Nanobody substitutions against the FtsK gamma domain

The target is the FtsK gamma domain protein of Eikenella corrodens: MSVKEQTKQAALEFIRLPENHSGITISKLQRALRIGYAEAASILDELEDEGVVSCTDIDFRRHLITKEAT

The starting nanobody, numbered sequentially rather than by an antibody scheme: QVQLVESGGGLVQAGGSLRLSCAASGRTSSINAMGWFRQAQGKEREFVATIYWFGDITYYTNSVKGRFTISRDDATNTVYLQMNSLKPEDTAIYYCAAESDGVTGYVDAASAYSYWGQGTQVTVSS

Here is the predicted structure of the unmutated complex.
Amino acid sequence: MSVKEQTKQAALEFIRLPENHSGITISKLQRALRIGYAEAASILDELEDEGVVSCTDIDFRRHLITKEAT
Amino acid sequence: QVQLVESGGGLVQAGGSLRLSCAASGRTSSINAMGWFRQAQGKEREFVATIYWFGDITYYTNSVKGRFTISRDDATNTVYLQMNSLKPEDTAIYYCAAESDGVTGYVDAASAYSYWGQGTQVTVSS
Repeated sequence: MSVKEQTKQAALEFIRLPENHSGITISKLQRALRIGYAEAASILDELEDEGVVSCTDIDFRRHLITKEAT
Repeated sequence: QVQLVESGGGLVQAGGSLRLSCAASGRTSSINAMGWFRQAQGKEREFVATIYWFGDITYYTNSVKGRFTISRDDATNTVYLQMNSLKPEDTAIYYCAAESDGVTGYVDAASAYSYWGQGTQVTVSS
């Protein structure tokens, strides 16, 4: 697994923590992973494309898209 | 299809320790996280701890931080909950849970977990 893929996995693991129930911003992810702004933004864009997080809301937050067990 | 089997529950005095085990079998390659929930009599099931399958990333509910430790053995697909400094309020049925592919949610939400064990009773006497 590449460094880029490891960082994206770490981002998803962070986003799913209860402290992020109110949503995630680029800066919150940037600080949590100690990565650059552009990298954090790119990861969130990829997760949105995959249906994992929402687009940005009016407060510039993205929310985890939850899918329940059947 | 994943089956979870808990063990290690029992009766212990306050201040004592127990270690719970949860062995996963079946199609375990799809598991992303495993964790523990508990349910005391007359209460809703509550989150205790979770561990991500890929590493040492763990999360604990506040009431158990510093006392409980979740760990995993990759070779046996087994998760452990080491419970130290036990208190009477830790008395509950402890359930092992596993998350699989296609389910997304916060790690403290029971709805994020696809598979559940049958539970093991932990009783802490004062």

No experiment stands behind these structures or binding outcomes; all are predictions.

1. Is there any binding benefit from Y106F? Yes, a predicted benefit. In the binder's CDR3, Tyr106 lies against target Arg16, Asn20, His21, Leu64 and Thr66 and hydrogen bonds to the Asn20 backbone. Phenylalanine gives up that bond but keeps the same neighbours, suggesting that the ring matters more than the hydroxyl. This variant becomes the reference, the design on which further substitutions are made and judged.

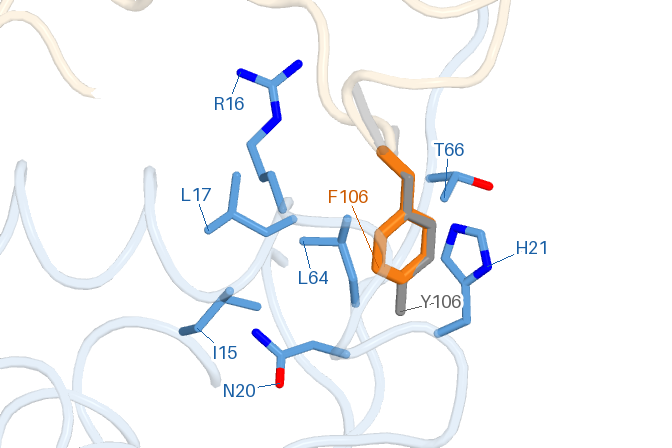
Y106F, with the old side chain gray, the new one orange and target residues, including Arg16, Asn20, His21 and Leu64, blue. Throughout, dashed lines are the polar contacts of just the one model drawn; the discussion ignores those that don't recur across predictions.

2. Can you tell me whether F106V damages the interface? Yes, predicted binding suffers badly. Phenylalanine spans the target surface from Arg16 and His21 to Leu64, whereas with valine the binder cannot be placed reliably. The short side chain probably cannot cover that patch.

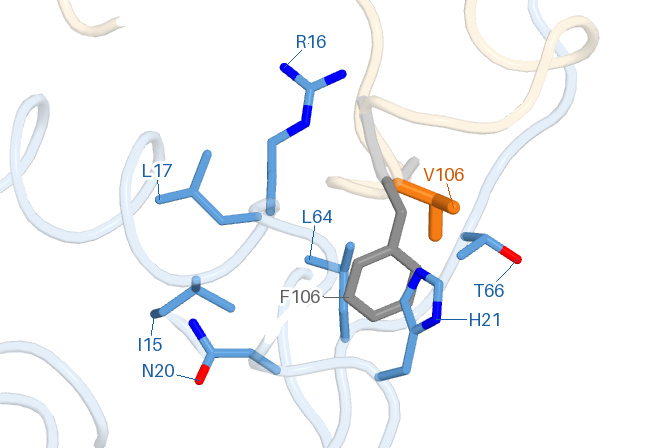
F106V laid onto the reference pose, near target Arg16, His21 and Leu64.

3. Does F106I improve binding to the target? No, it makes predicted binding much worse. Again, the ring's contacts give way to an uncertain binding position. Isoleucine is larger than valine and strongly hydrophobic, so the site seems to need the reach and flat face of an aromatic ring. The binder keeps Phe106.

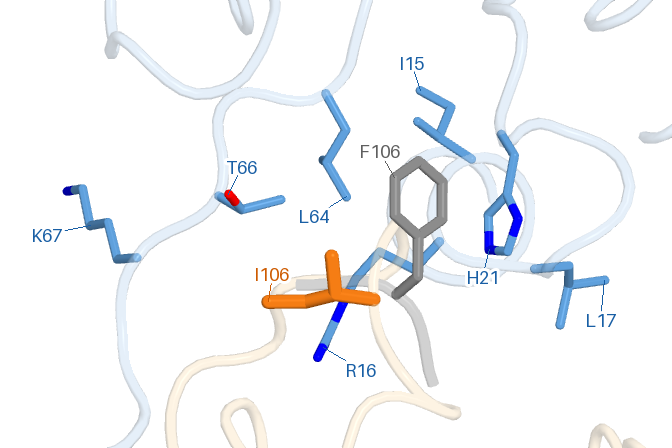
F106I laid onto the reference pose, near target Arg16, His21 and Thr66.

4. What would you expect Y52F with F106V to do to binding strength? Probably weaken it greatly. In CDR2, the binder loses the Tyr52 hydroxyl, from a residue that hydrogen bonds to the backbone of target Glu13, and in CDR3 it loses the Phe106 ring. No dependable complex emerges. Since F106V does this alone, the effect of Y52F remains unknown.

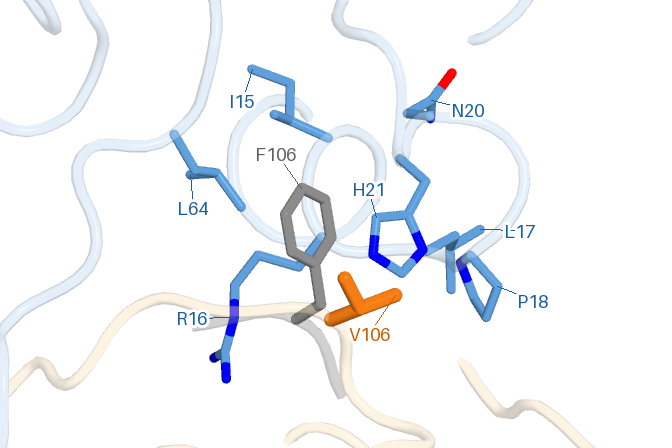
F106V from the paired substitutions, with target Arg16, Asn20, His21 and Leu64.

5. Would V107F help or hurt the interaction? Hurt, by prediction. Binder Val107 in CDR3 shares a backbone hydrogen bond with target Arg16 and rests against Arg16, Leu17 and Pro18. Phenylalanine keeps the bond but trades Pro18 for target Glu13, while binder Thr104 loses touch with target Leu64. The extra bulk may nudge the loop out of place.

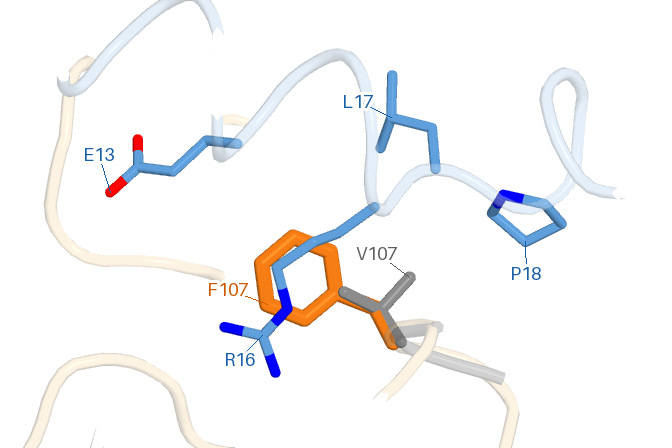
V107F beside target Glu13, Arg16, Leu17 and Pro18.

6. So if I introduce Y52G, does binding go down? No, predicted binding goes up. Binder Tyr52 leans on target Glu13 and bonds to its backbone, whereas glycine hardly reaches it. However, the backbones of binder Trp53, Phe54 and Gly55 now hydrogen bond to Glu13. Removing the ring plausibly lets CDR2 curl around the glutamate, whose carboxylate suits backbone NH groups. Although binder Asp108 loses its bond to target His21, this variant becomes the reference, carrying Y52G and Y106F.

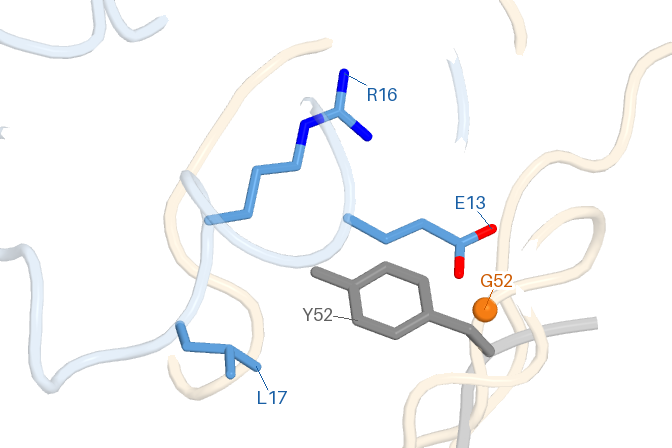
Y52G beside target Glu13, Arg16 and Leu17.

7. Any binding benefit from D101L? None; it is a predicted liability. Neither residue at this CDR3 position holds a lasting contact with the target. Elsewhere, binder Asp108 regains its bond to target His21, while binder Trp53 loses its bond to target Glu13. The cost may be indirect, through loop shape.

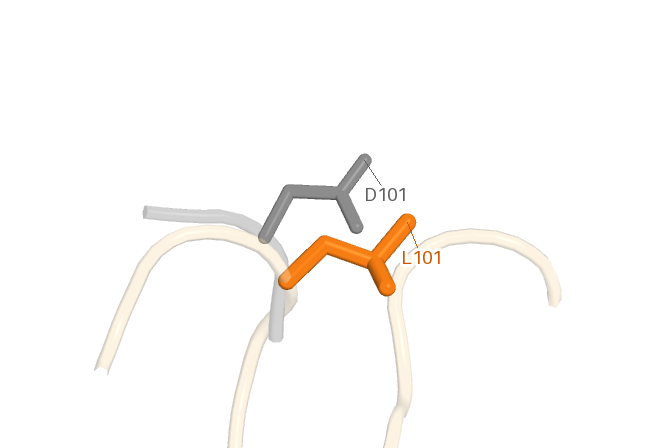
D101L, with no target residue close enough to draw.

8. Does D101L together with G102A damage the interface? Yes, binding is expected to suffer. Binder position 101 still has no steady partner, and alanine loses the faint contact that binder Gly102 makes with target Lys67. These small differences do not explain the decline, and D101L is already unfavorable alone.

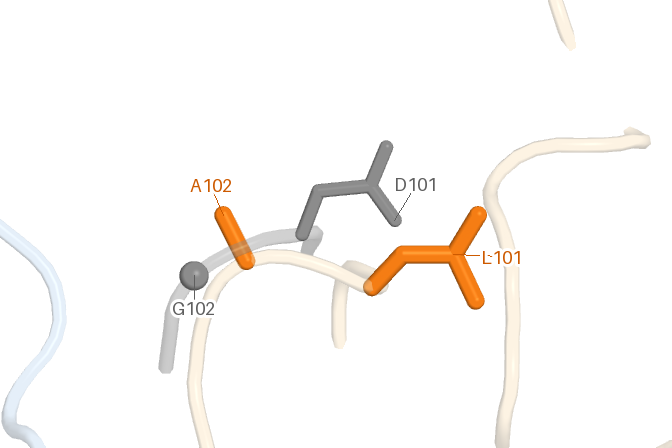
D101L and G102A, with no target residue close enough to draw.

9. Does S111Y improve binding? No, modelled binding becomes far worse. Binder Ser111 in CDR3 forms a backbone-to-backbone hydrogen bond with target Ala69, and with tyrosine the complex has no trustworthy arrangement. The large ring may not fit near the end of the target chain, though no contacts are available to confirm this.

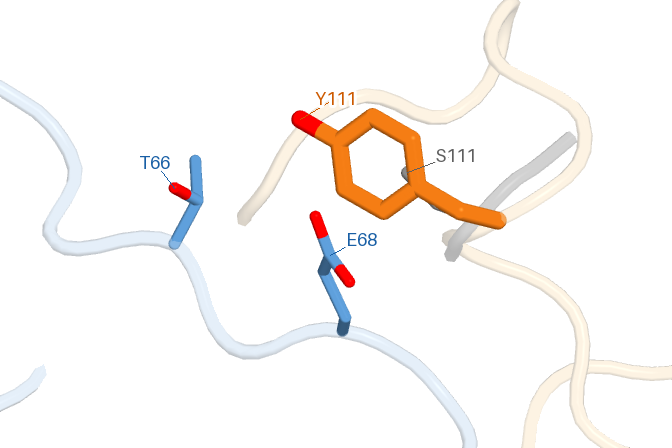
S111Y laid onto the reference pose, near target Thr66 and Glu68.

10. What should F54K with G102L do to binding strength, if anything? The prediction is a large weakening. Binder Phe54 sits against target Met1 and Gln9 and bonds to Glu13 through its backbone, while lysine only grazes Met1 and Glu13. Binder Leu102 lacks glycine's light contact with target Lys67. Binder Trp53 also loses its bond to Glu13, although binder Asp108 recovers its bond to target His21. A disturbed CDR2 is a plausible cause, but neither substitution is tested alone.

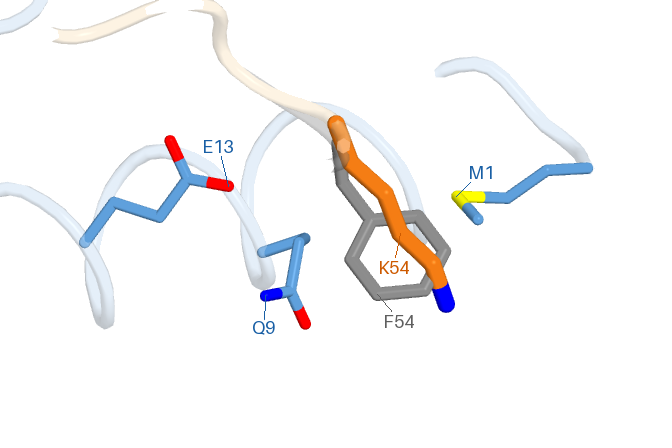
F54K beside target Met1, Gln9 and Glu13.

11. Would G105L with S114D help or hurt? Neither, really, as predicted. In CDR3, binder Gly105 only brushes target Arg16, Leu64 and Thr66, whereas leucine lies against target Lys67 and makes a backbone hydrogen bond to Arg16. Binder Asp114 loses serine's marginal contact with target Ala69. Binder Ser111 also loses its bond to Ala69, and binder Phe106 parts from target Asn20. Gains and losses may cancel, and the reference stays.

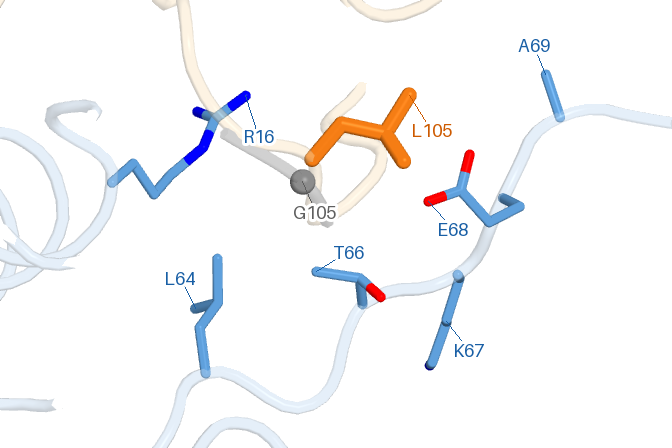
G105L among target Arg16, Thr66, Lys67 and Glu68.

12. If I introduce S114D alone, does binding go down? Yes, predicted binding drops sharply. Target Ala69 again loses its light contact with binder position 114 and its backbone bond with binder Ser111. The added negative charge may be poorly tolerated here. Comparison with the previous variant suggests that G105L offsets a substantial penalty.

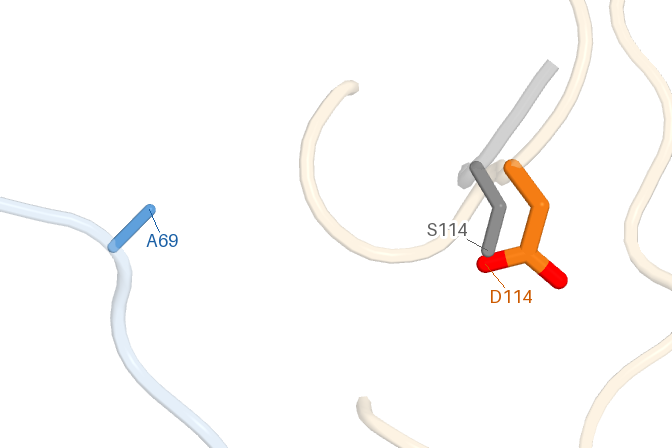
S114D beside target Ala69.

13. Is there any binding benefit from D108L? None; it is a severe predicted liability. Binder Asp108 in CDR3 rests against target Pro18, but the leucine variant finds no reliable placement. Aspartate bonds to target His21 in some other variants, so a small polar group may suit this spot or support the loop in a way leucine cannot.

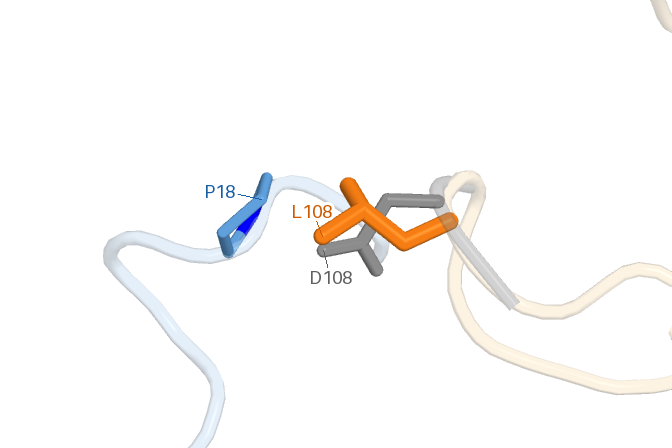
D108L beside target Pro18.

14. Can you tell me whether G102A with A109D damages the interface? No, binding is expected to hold. Binder position 102 gives up its fleeting contact with target Lys67, and position 109, also in CDR3, has no steady partner as either alanine or aspartate. Both changes seem peripheral, and neither is carried forward.

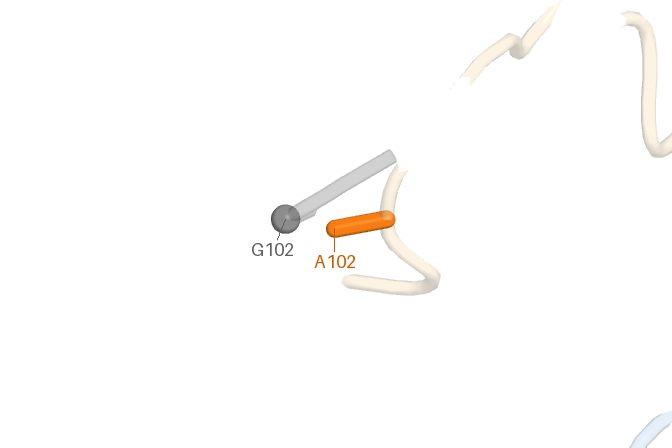
G102A, with no target residue close enough to draw.

15. Does G105L with F106W improve binding? Yes, according to the prediction. Where glycine only skims the target, binder Leu105 lies along target Thr66, Lys67 and Glu68 and bonds to Arg16 through its backbone. Binder Trp106 keeps all of phenylalanine's partners and adds target Leu17. The broader coverage appears to outweigh the lost bond between binder Ser111 and target Ala69, though the credit cannot be divided between the substitutions. Both join Y52G in the new reference.

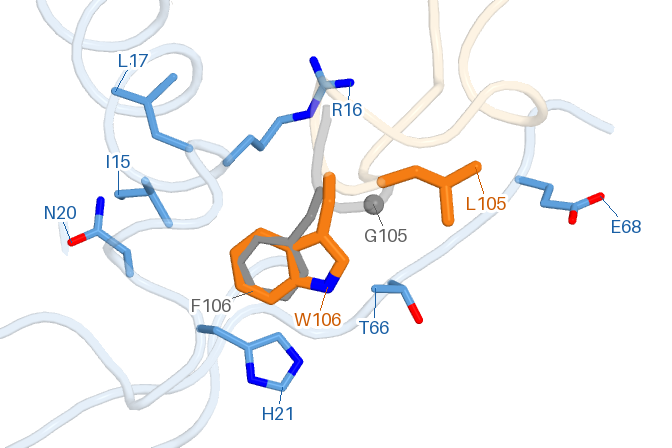
G105L and F106W among target Arg16, Leu17, His21, Thr66 and Glu68.

16. What would you expect G52I with Y59F to do to binding? Probably weaken it considerably. In CDR2, binder Phe59 keeps tyrosine's contacts with target Leu17 and Pro18. Unlike glycine, binder Ile52 presses against target Glu13 and Leu17, and binder Phe54 gains contact with target Gln6. But the backbone bonds from binder Trp53, Phe54 and Gly55 to Glu13 vanish, and binder Glu99 ends up near that like-charged residue. Isoleucine probably obstructs the loop's grip on the glutamate, although Y59F may contribute.

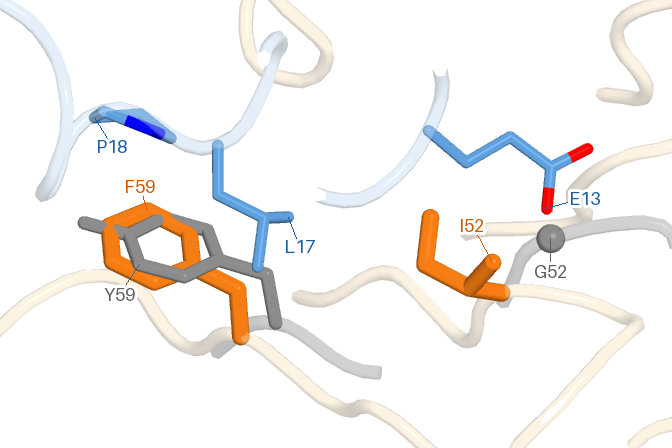
G52I and Y59F beside target Glu13, Leu17 and Pro18.

17. Would T104P help or hurt the interaction? Hurt, and badly, by prediction. Binder Thr104 in CDR3 touches target Val52 and hydrogen bonds to the backbones of target Ile65 and Lys67. Proline meets target Leu12 and Val52 but makes neither bond, presumably because it lacks both a hydroxyl and a backbone NH. Binder Asp56 also loses its backbone bond to target Glu13, and a new contact between binder Val103 and target Lys67 apparently cannot compensate.

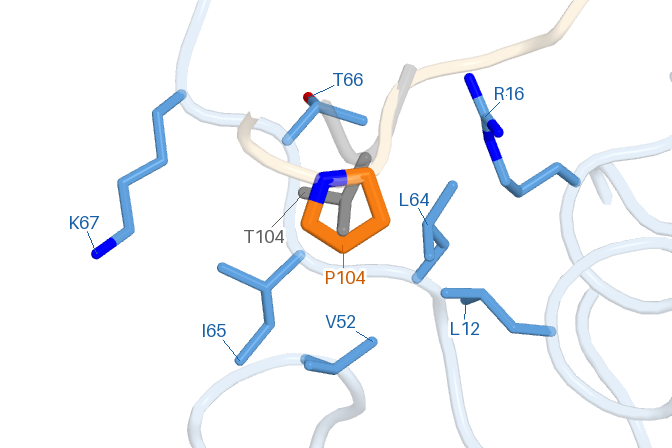
T104P among target Leu12, Val52, Ile65 and Lys67.

The best design overall is variant 15, which differs from the start by Y52G, G105L and Y106W. Its predicted binding is far better than the starting nanobody's, and its interface is modelled with confidence.

Its sequence is: QVQLVESGGGLVQAGGSLRLSCAASGRTSSINAMGWFRQAQGKEREFVATIGWFGDITYYTNSVKGRFTISRDDATNTVYLQMNSLKPEDTAIYYCAAESDGVTLWVDAASAYSYWGQGTQVTVSS

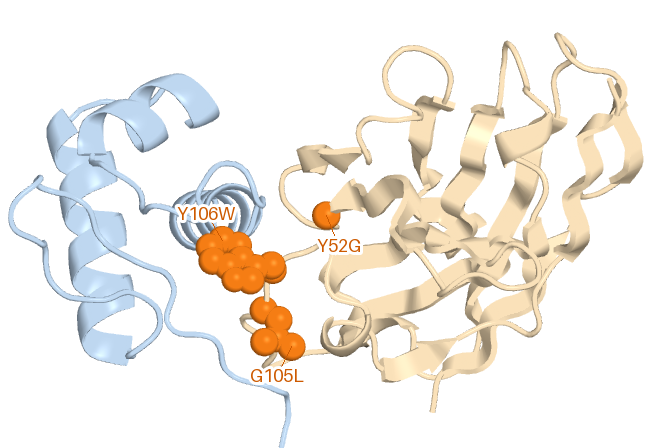
The whole final complex, with the target pale blue, the binder pale orange and the side chains that differ from the start as orange spheres.

What does this target want from a binder? In CDR2, the predictions favor a loop whose backbone, from Trp53 through Ile57, hydrogen bonds to target Glu13, with glycine at binder position 52 apparently making room. Nearby, binder Phe54 covers target Met1 and Gln9, binder Ile57 meets target Phe14 and Leu17, and binder Tyr59 lies against target Leu17 and Pro18.

In CDR3, they favor a large aromatic at 106 for the target patch around Arg16, His21 and Leu64, best as tryptophan paired with leucine at 105. They also favor threonine at 104 to bond with the target backbone, compact valine at 107 and aspartate at 108. Target Arg16 is central, held by a salt bridge from binder Glu99 and backbone bonds from binder Leu105 and Val107.

The predictions disfavor valine or isoleucine at binder position 106, proline at 104, bulky rings at 107 or 111, leucine at 101 or 108, and aspartate at 114. Isoleucine at 52 and lysine at 54 are also suspect, though each appears only alongside another substitution. Added hydrophobic contact seems a poor trade when it costs the hydrogen bonds to target Glu13, Ile65 or Lys67.